# Fitting a minibinder to a pentapeptide repeat protein

One asparagine, on a loop of the target, meets four binder side chains from three different helices. Around it lie alanines, a leucine and many charged residues. The target is a Posidoniimonas protein annotated as Pentapeptide repeats (8 copies), and the sequence here may be one domain of it.

Target sequence: MPTCGATQSFNELAPGSLADLTGGEDYSAARFEDDAWGAAPLKQASLEECLLARCDLTAKRLEGVELHECRLDACNLANGRWVKTRVSKSDLVKCRATGLQLIDANLSEVRFTGCKLNLAAVLGAKLRSCVFDKCDLREADFQQVVLTNVTFRGCDLRGARFAGCQQTGLDLRGTHLAGALLEPPMLKKATVDASQLVDLAPLFGLTVRPAE

Starting minibinder, 94 residues: NSEDILKYMLELFDKIFLDSKDLSEEEKEKYIQEIAEAFSKLSGSDQAIFIYKIEKRMEKKGLLDSKEYDAFMRKISDYNIFRQEQRYEAEEKQ

Folding the sequences together gives this model.
């Protein structure tokens, strides 16, 4: 499993308030806990070495926001609209991201652990060296995504769709793939485990039955 | 068919936020609930399309950061979470 995510301890961060975040500004080494964001979209802000813990970003619009060496822990990101967001060397842990929209996003060295990403819409994004570990990705919708060295481990991908996607170094071992819609070229040189071949067979027009 | 559902949802949205002078609070809540129900049945991509379209409407009116729109978005998103969890529980039980 590739190494990614934030490497910093966040114990020494100064407390902050999400209400203080302003577009076009850079924020460094701040901790936001048990907080909620107001109605206004955040545009062009940059967060570096920040922790958001148990924050409510439900339906929040982020445009051109950069997250570098950040951790989002147990945040509600449901139905957020993240446009042209750049996330690098960051962790998202146990976040509720049902219906999160990642549009034209750039993710590099990002780790999602134990996140609920069901119905997420990942559209026109580039993912490089990212790990999804024990995530619920049921019915997630990936369109026009480039995946480079991306690993899904212990994830639920049932009913997930990948349309117009390209990949290099895709590792799908240990995921639930029943009903997932992947175009055959996306599977070329992808890594799967043997038990998953049964789930993938229908994509190739095969029917799987016991030998008897 | 999903296109028809989106049209209807947008019509209801417009009644709430663009033509609201003629609606009681009870009527607004009814329409919000209808939108929330329909939204929860959309695919992730169609949810994204709906949100994009209503954001354009609110941005054009300068109301994208209004408290009323924020409350609306939170309500449909909370309902979406609730319905998906409910559906997954049913699937787990077979």
């Amino acid at each position: 499993m590739p190494t990614c995510g934030a490497t910093q301890s966040f114990n020494e961060l100064a407390p902050g308030s999400l209400a203080d975040l302003t577009g076009g500004e850079d924020y460094s080494a701040a901790r936001f806990e048990d907080d909620a964001w107001g109605a206004a979209p955040l545009k062009q802000a940059s967060l570096e070495e920040c922790l958001l813990a148990r924050c409510d970003l439900t339906a929040k619009r982020l445009e051109g926001v950069e997250l570098h060496e950040c951790r989002l822990d147990a945040c509600n990101l449901a139905n957020g609209r993240w446009v042209k967001t750049r996330v690098s060397k960051s962790d998202l842990v146990k976040c509720r991201a049902t219906g999160l929209q990642l549009i034209d996003a750039n993710l590099s060295e990002v780790r999602f652990t134990g996140c609920k990403l069901n119905l997420a819409a990942v559209l026109g994004a580039k993912l490089r060296s990212c790990v999804f570990d024990k995530c619920d990705l049921r019915e997630a919708d990936f369109q026009q995504v480039v995946l480079t060295n991306v690993t899904f481990r212990g994830c639920d991908l049932r009913g997930a769709r990948f349309a117009g996607c390209q990949q290099t170094g895709l590792d799908l071992r240990g995921t639930h793939l029943a009903g997932a819609l992947l175009e055959p070229p996306m599977l070329k040189k992808a890594t799967v485990d043997a038990s998953q071949l049964v789930d993938l067979a229908p994509l190739f027009g095969l029917t799987v039955r016991p030998a008897e | 068919n999903s296109e028809d559902i989106l049209k209807y949802m947008l019509e209801l949205f417009d009644k709430i936020f663009l033509d609201s002078k003629d609606l009681s609070e009870e009527e607004k809540e009814k329409y919000i609930q209808e939108i929330a129900e329909a939204f929860s049945k959309l695919s992730g991509s169609d949810q994204a399309i709906f949100i994009y379209k209503i954001e354009k409407r609110m941005e054009k009116k300068g109301l994208l950061d209004s408290k009323e729109y924020d409350a609306f978005m939170r309500k449909i998103s909370d309902y979406n979470i609730f319905r998906q969890e409910q559906r997954y529980e049913a699937e787990e039980k077979q």

Every structure and binding effect described here is a computational prediction, not a measurement.

The binder meets the target mainly through helices 3 and 4. Its Phe39, Gln47, Ser77 and Asn80 all reach that asparagine, the target's Asn79. At each step, a script applies two swaps to the best design so far, called the reference, which is initially the starting design. Swapped residues always belong to the binder.

## 1. Ser45 to Asn, Tyr88 to Gln

With Ser45 to Asn and Tyr88 to Gln, the modelled complex seems far more loosely bound. In helix 3, Ser45 hydrogen bonds to the target's Asp141 and Gln143, while asparagine keeps only the second bond. In helix 4, Tyr88 lies against target Asn118 and Arg138; glutamine leaves Asn118 and bonds to Lys116 and Asp136. Losing the broad ring may outweigh those new bonds, though either swap could be responsible.

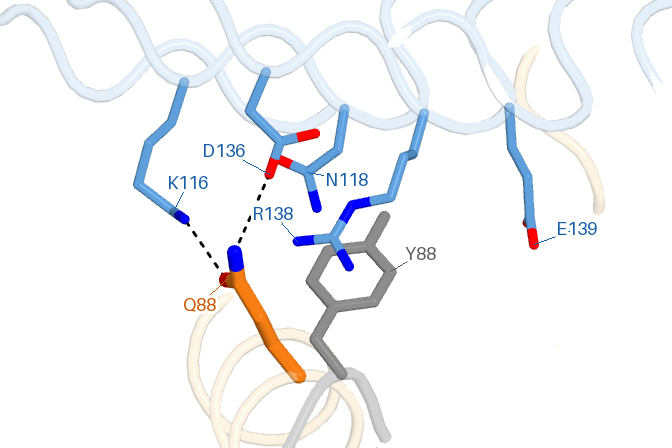
Tyr88 to Gln, with the old side chain gray, the new one orange, and target residues including Lys116, Asp136 and Arg138 blue. The close-ups each come from a single predicted structure, whose polar contacts are dashed; only those that persist from model to model count as bonds in the text.

## 2. Glu55 to Trp, Leu64 to Lys

Glu55 to Trp plus Leu64 to Lys, versus the reference: predicted binding is much worse. Glu55, in helix 3, forms salt bridges with the target's Arg61 and Arg81, and the loop residue Leu64 grazes Pro41 and Arg61. The variant cannot be placed reliably. Removing a negative charge and adding a positive one near arginines is a plausible cause.

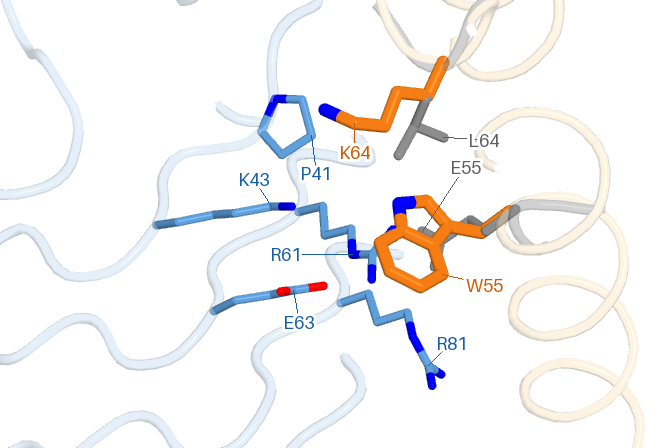
Glu55 to Trp and Leu64 to Lys, laid onto the earlier design's pose near target Pro41, Arg61 and Arg81.

## 3. Asp65 to Gln, Glu91 to Gln

Against the target, the variant with Asp65 to Gln and Glu91 to Gln is predicted to perform on par with the reference. Loop position 65 shifts from target Ala39 and Ala40 to Ala40 and Pro41. Position 91, in helix 4, only brushes Arg138 either way. Neither acid has a salt bridge to the target to lose, which may explain the tie. The reference stays.

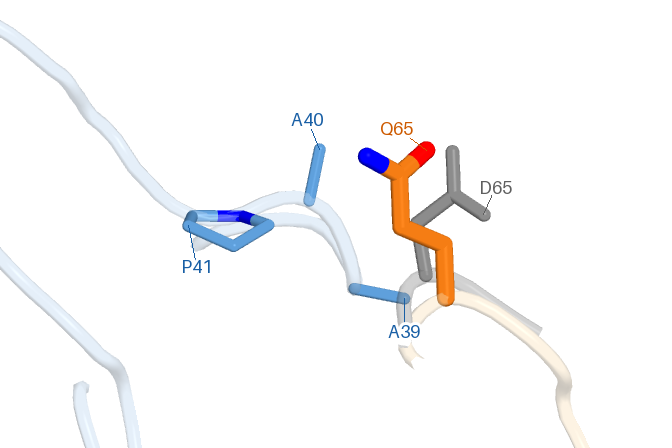
Asp65 to Gln beside target Ala39, Ala40 and Pro41.

## 4. Asp65 to Leu, Arg87 to Trp

Relative to the reference, Asp65 to Leu and Arg87 to Trp make a far poorer predicted binder. Asp65 rests on the target's Ala39 and Ala40, and Arg87 in helix 4 pairs with Glu139. No dependable arrangement emerges for the variant. Since position 65 has just tolerated losing its charge, suspicion leans toward the tryptophan, which cannot form that salt bridge.

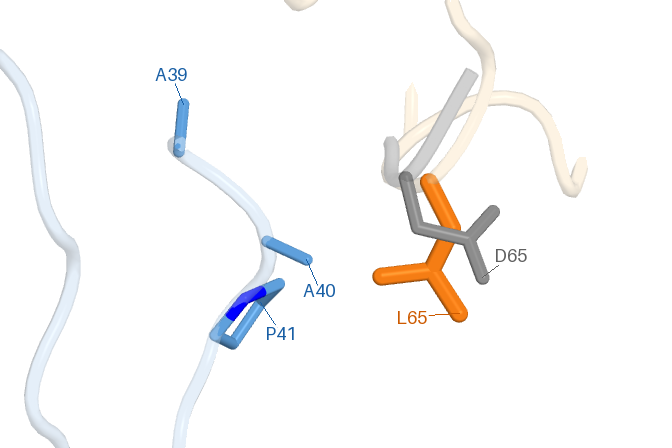
Asp65 to Leu near target Ala39, Ala40 and Pro41.

## 5. Glu55 to Val, Arg74 to Thr

The computed outcome for Glu55 to Val with Arg74 to Thr is a large loss against the reference. These neutral side chains cannot replace the salt bridges from Glu55 to target Arg61 and Arg81, or from helix 4's Arg74 to target Asp56. That probably matters, although the variant's placement is too uncertain to show new contacts.

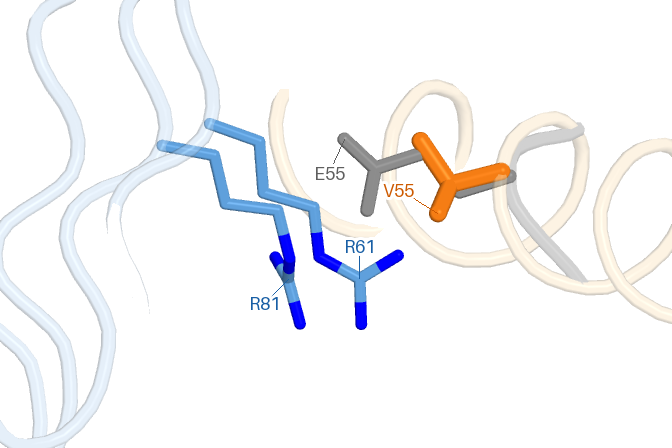
Glu55 to Val, overlaid on the earlier design's pose beside target Arg61 and Arg81.

## 6. Leu42 to Gln, Glu55 to Ala

With Leu42 to Gln and Glu55 to Ala, the predicted complex seems more loosely bound. Loop position 42 skims target Leu119 before and after. Ala55 still touches Arg61 but gives up both salt bridges, and binder Asn80 loses its hydrogen bond to Asn79. Every variant lacking Glu55 has fallen behind, which suggests that its charge is useful.

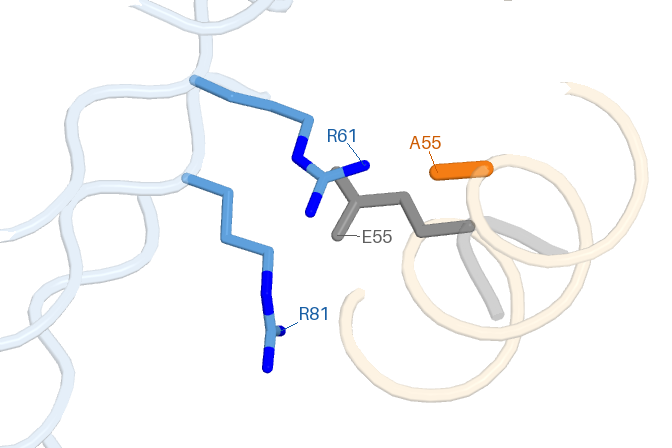
Glu55 to Ala facing target Arg61 and Arg81.

## 7. Phe39 to Thr, Glu85 to Asp

Phe39 to Thr plus Glu85 to Asp comes out far worse than the reference in prediction. Phe39, in helix 2, leans on the target's Asn79, while Glu85 in helix 4 bridges to Arg96 and Lys116. Both replacements have less reach, but without a trustworthy model of the variant, contacts cannot say which hurts.

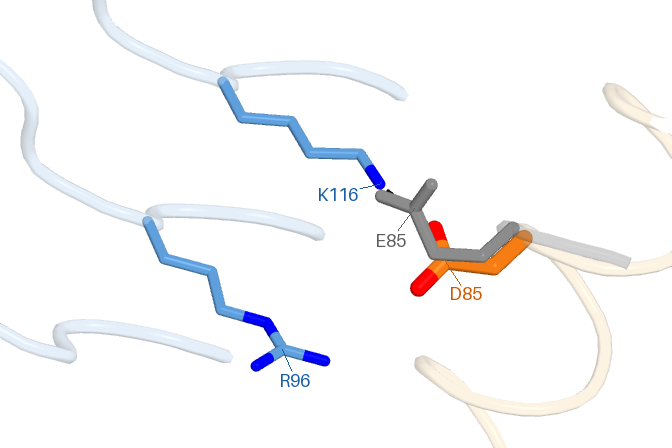
Glu85 to Asp with target Arg96 and Lys116.

## 8. Gly44 to Leu, Ser77 to Tyr

The variant with Gly44 to Leu and Ser77 to Tyr is expected to perform far worse than the reference. Gly44, in helix 3, hardly reaches target Leu119 and Ala121. Ser77, in helix 4, hydrogen bonds to Asn79 and the backbone of Ala78. The variant finds no convincing fit, perhaps because one or both sites lack room for a bulky side chain.

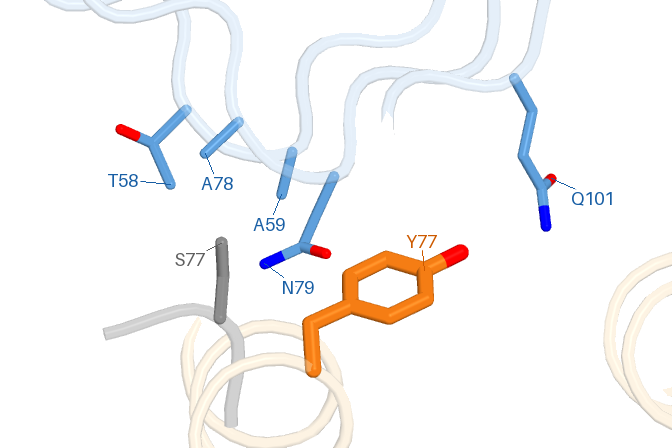
Ser77 to Tyr among target Thr58, Ala59, Ala78 and Asn79.

## 9. Ala48 to Met, Tyr88 to Gly

Ala48 to Met and Tyr88 to Gly make a poorer predicted binder than the reference. In helix 3, Ala48 touches target Gln101, and methionine extends to Ile103, Ala121 and Leu123 too. Glycine, however, gives up the tyrosine's packing, and binder Glu92 loses its salt bridges to Arg138 and Arg158. As in step 1, the missing ring is a suspect, though methionine may also fit badly.

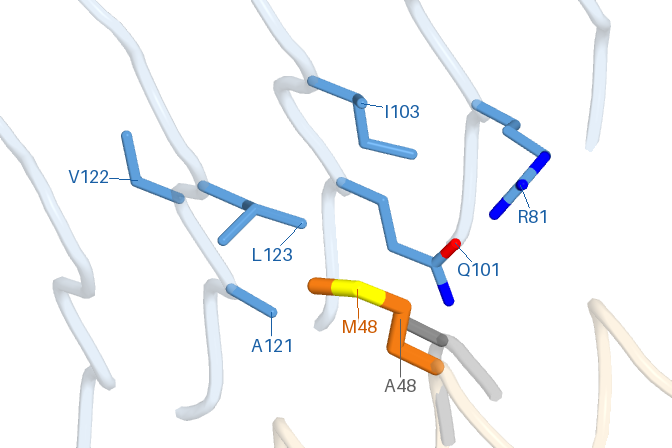
Ala48 to Met with target Gln101, Ile103, Ala121 and Leu123.

## 10. Phe39 to Lys, Gln84 to Met

For Phe39 to Lys with Gln84 to Met, the predicted outcome is a heavy loss. Lys39 hydrogen bonds to target Asn79 where the ring used to rest, and binder Gln47 loses its own bond there. In helix 4, Met84 keeps the contact with target Leu119 and adds Thr98. These contacts hardly explain the drop, but together with step 7 it hints that Phe39 matters.

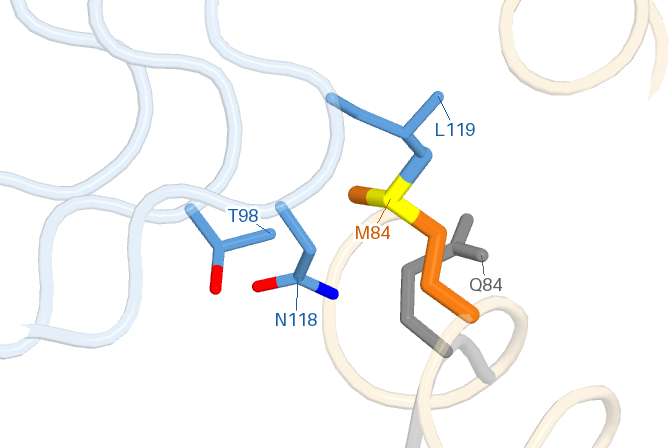
Gln84 to Met near target Thr98, Asn118 and Leu119.

## 11. Gly44 to Ala, Ile51 to Thr

With Gly44 to Ala and Ile51 to Thr, the modelled complex seems more tightly bound. Both helix 3 positions start with only glancing contact. Alanine's methyl group now settles against target Leu119 and Ala121, and threonine both touches and hydrogen bonds to Gln101. Each seems to match its partner's polarity, and alanine generally steadies a helix better than glycine. Although binder Gln47 and Glu92 each lose a polar contact, this design becomes the reference.

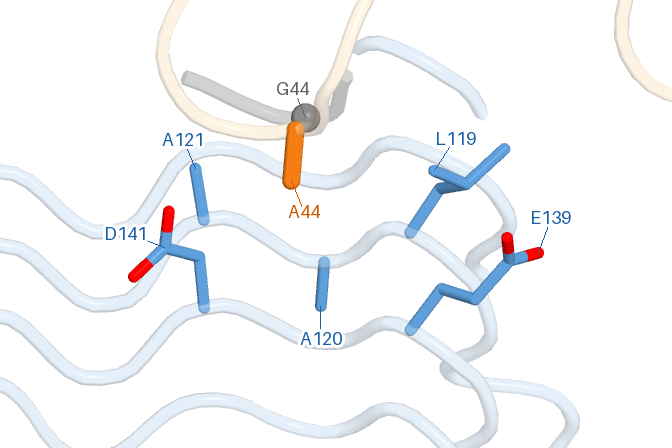
Gly44 to Ala beside target Leu119, Ala120 and Ala121.

## 12. Ser45 to Phe, Ser77 to Ala

Ser45 to Phe plus Ser77 to Ala, versus the new reference: predicted binding is better. Position 45 trades a hydrogen bond to target Asp141 for packing against Leu123 and Gln143. In this reference Ser77 simply rests against Asn79, as alanine does afterward. Covering a leucine and shedding a hydroxyl with no target partner could each help. Both swaps carry forward.

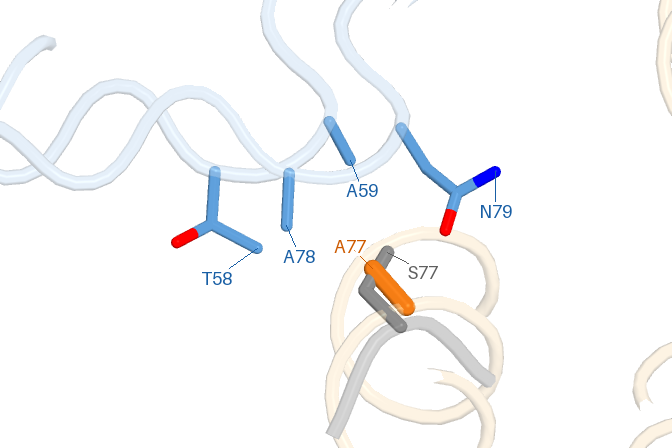
Ser77 to Ala with target Thr58, Ala59, Ala78 and Asn79.

## 13. Ala77 to Asp, Glu85 to Asn

The variant with Ala77 to Asp and Glu85 to Asn is predicted to perform far worse than the reference. Ala77 sits against target Asn79 and Glu85 pairs with Lys116; where their replacements land is unclear. Burying a charge at position 77 could be costly, as could removing one at 85.

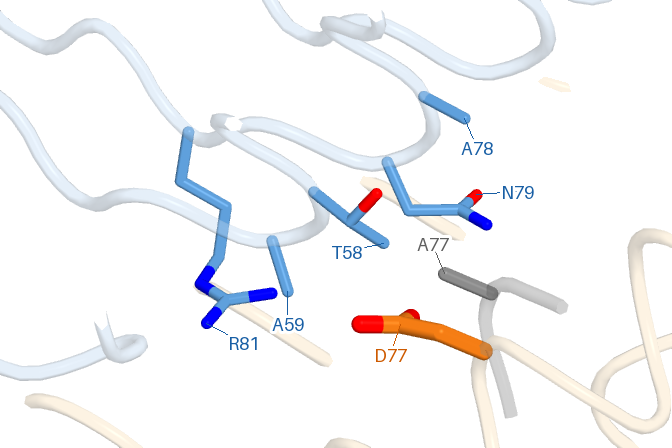
Ala77 to Asp near target Ala78, Asn79 and Arg81.

## 14. Ile16 to Leu, Ile81 to Asp

Relative to the reference, Ile16 to Leu and Ile81 to Asp give a roughly equivalent predicted binder. Position 16, in helix 1, has no steady contact with the target either way. In helix 4, Ile81 lies against target Ala78 and Arg96, whereas aspartate forms a salt bridge with Arg96 and a hydrogen bond with Thr98. Polar contacts apparently compensate for lost packing. Neither swap is kept.

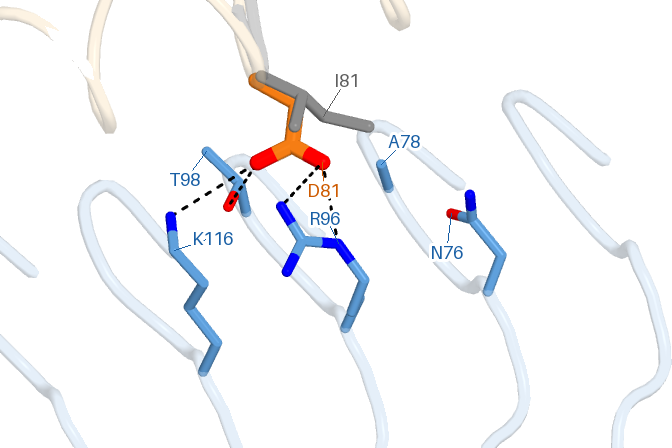
Ile81 to Asp beside target Ala78, Arg96 and Thr98.

## 15. Ala48 to Lys, Lys67 to Asn

The computed outcome for Ala48 to Lys with Lys67 to Asn is a loss. Position 67, in helix 4, remains barely in reach of target Ala39. Like methionine earlier, Lys48 stretches beyond Gln101 to Ile103, Ala121 and Leu123, and binder Phe45 loses its hold on Leu123. A long side chain may crowd this patch, and lysine also brings charge to largely nonpolar surroundings.

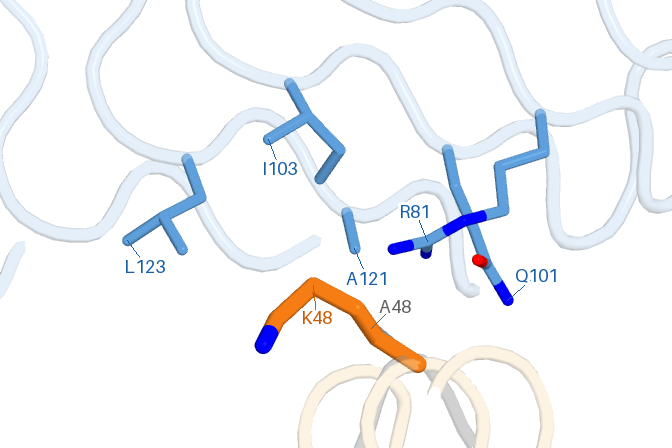
Ala48 to Lys with target Gln101, Ile103, Ala121 and Leu123.

## 16. Tyr52 to Gly, Glu85 to Asp

With Tyr52 to Gly and Glu85 to Asp, the modelled complex seems about as tightly bound, so the reference stands. Tyr52, in helix 3, by now only grazes target Arg81, as does glycine. Asp85 moves the salt bridge from Lys116 to Arg96. This tolerance points further toward Phe39 as the trouble in step 7, although the surrounding design differs.

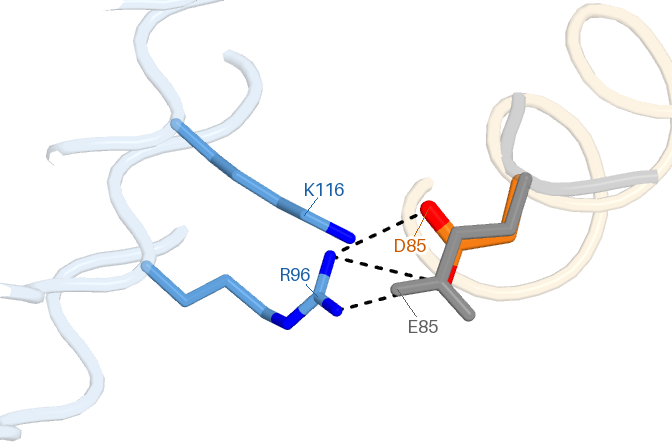
Glu85 to Asp near target Arg96 and Lys116.

## 17. Asn1 to Gly, Met73 to Leu

Asn1 to Gly plus Met73 to Leu comes out about level with the reference in predicted binding. The binder's first residue makes no lasting contact with the target, and position 73 in helix 4 just skims Ala59 with either side chain. Little changes at the interface, and neither swap is adopted.

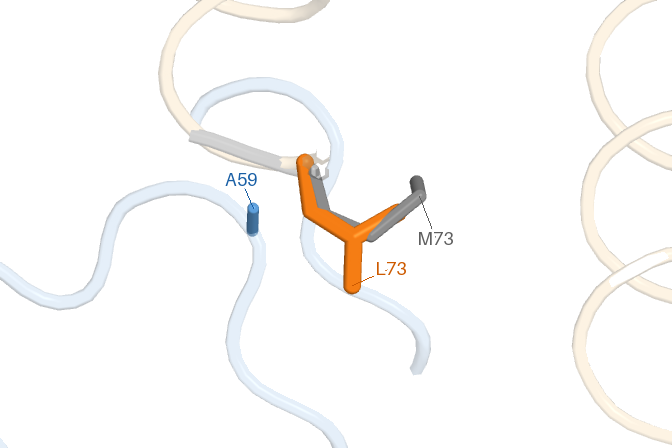
Met73 to Leu beside target Ala59.

## What this target wants

The best design is the one from step 12, carrying Gly44 to Ala, Ser45 to Phe, Ile51 to Thr and Ser77 to Ala. It is predicted to bind far better than the start, and its interface is modelled with confidence.

Final sequence: NSEDILKYMLELFDKIFLDSKDLSEEEKEKYIQEIAEAFSKLSAFDQAIFTYKIEKRMEKKGLLDSKEYDAFMRKIADYNIFRQEQRYEAEEKQ

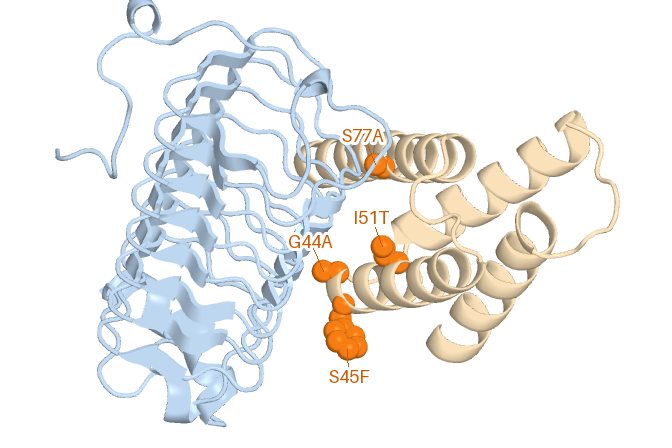
The whole final complex, with the target pale blue, the binder pale orange and the side chains that differ from the start as orange spheres.

Because swaps come in pairs, lessons about single positions are inferences. The predictions favor small side chains where the helices approach the target: alanine at binder position 44 against Leu119 and Ala121, at 48 against Gln101, and at 77 against Asn79, with threonine at 51 bonding to Gln101. They favor aromatic rings at 39 on Asn79, at 45 on Leu123 and Gln143, and at 88 on Asn118 and Arg138.

They also favor matched charges. The best supported is binder Glu55 with target Arg61 and Arg81. Less certain are binder Arg74 with Asp56, binder Arg87 with Glu139, and an acid at 85 with Lys116 or Arg96. Position 81 accepts either isoleucine's packing or aspartate's salt bridge.

The predictions argue against bulk or charge at 77, long side chains at 48, neutralizing Glu55, and removing the rings at 39 and 88. Extra contacts alone are a poor guide: the favored designs add close, chemically matched packing while keeping those rings and the main charge pairs in place.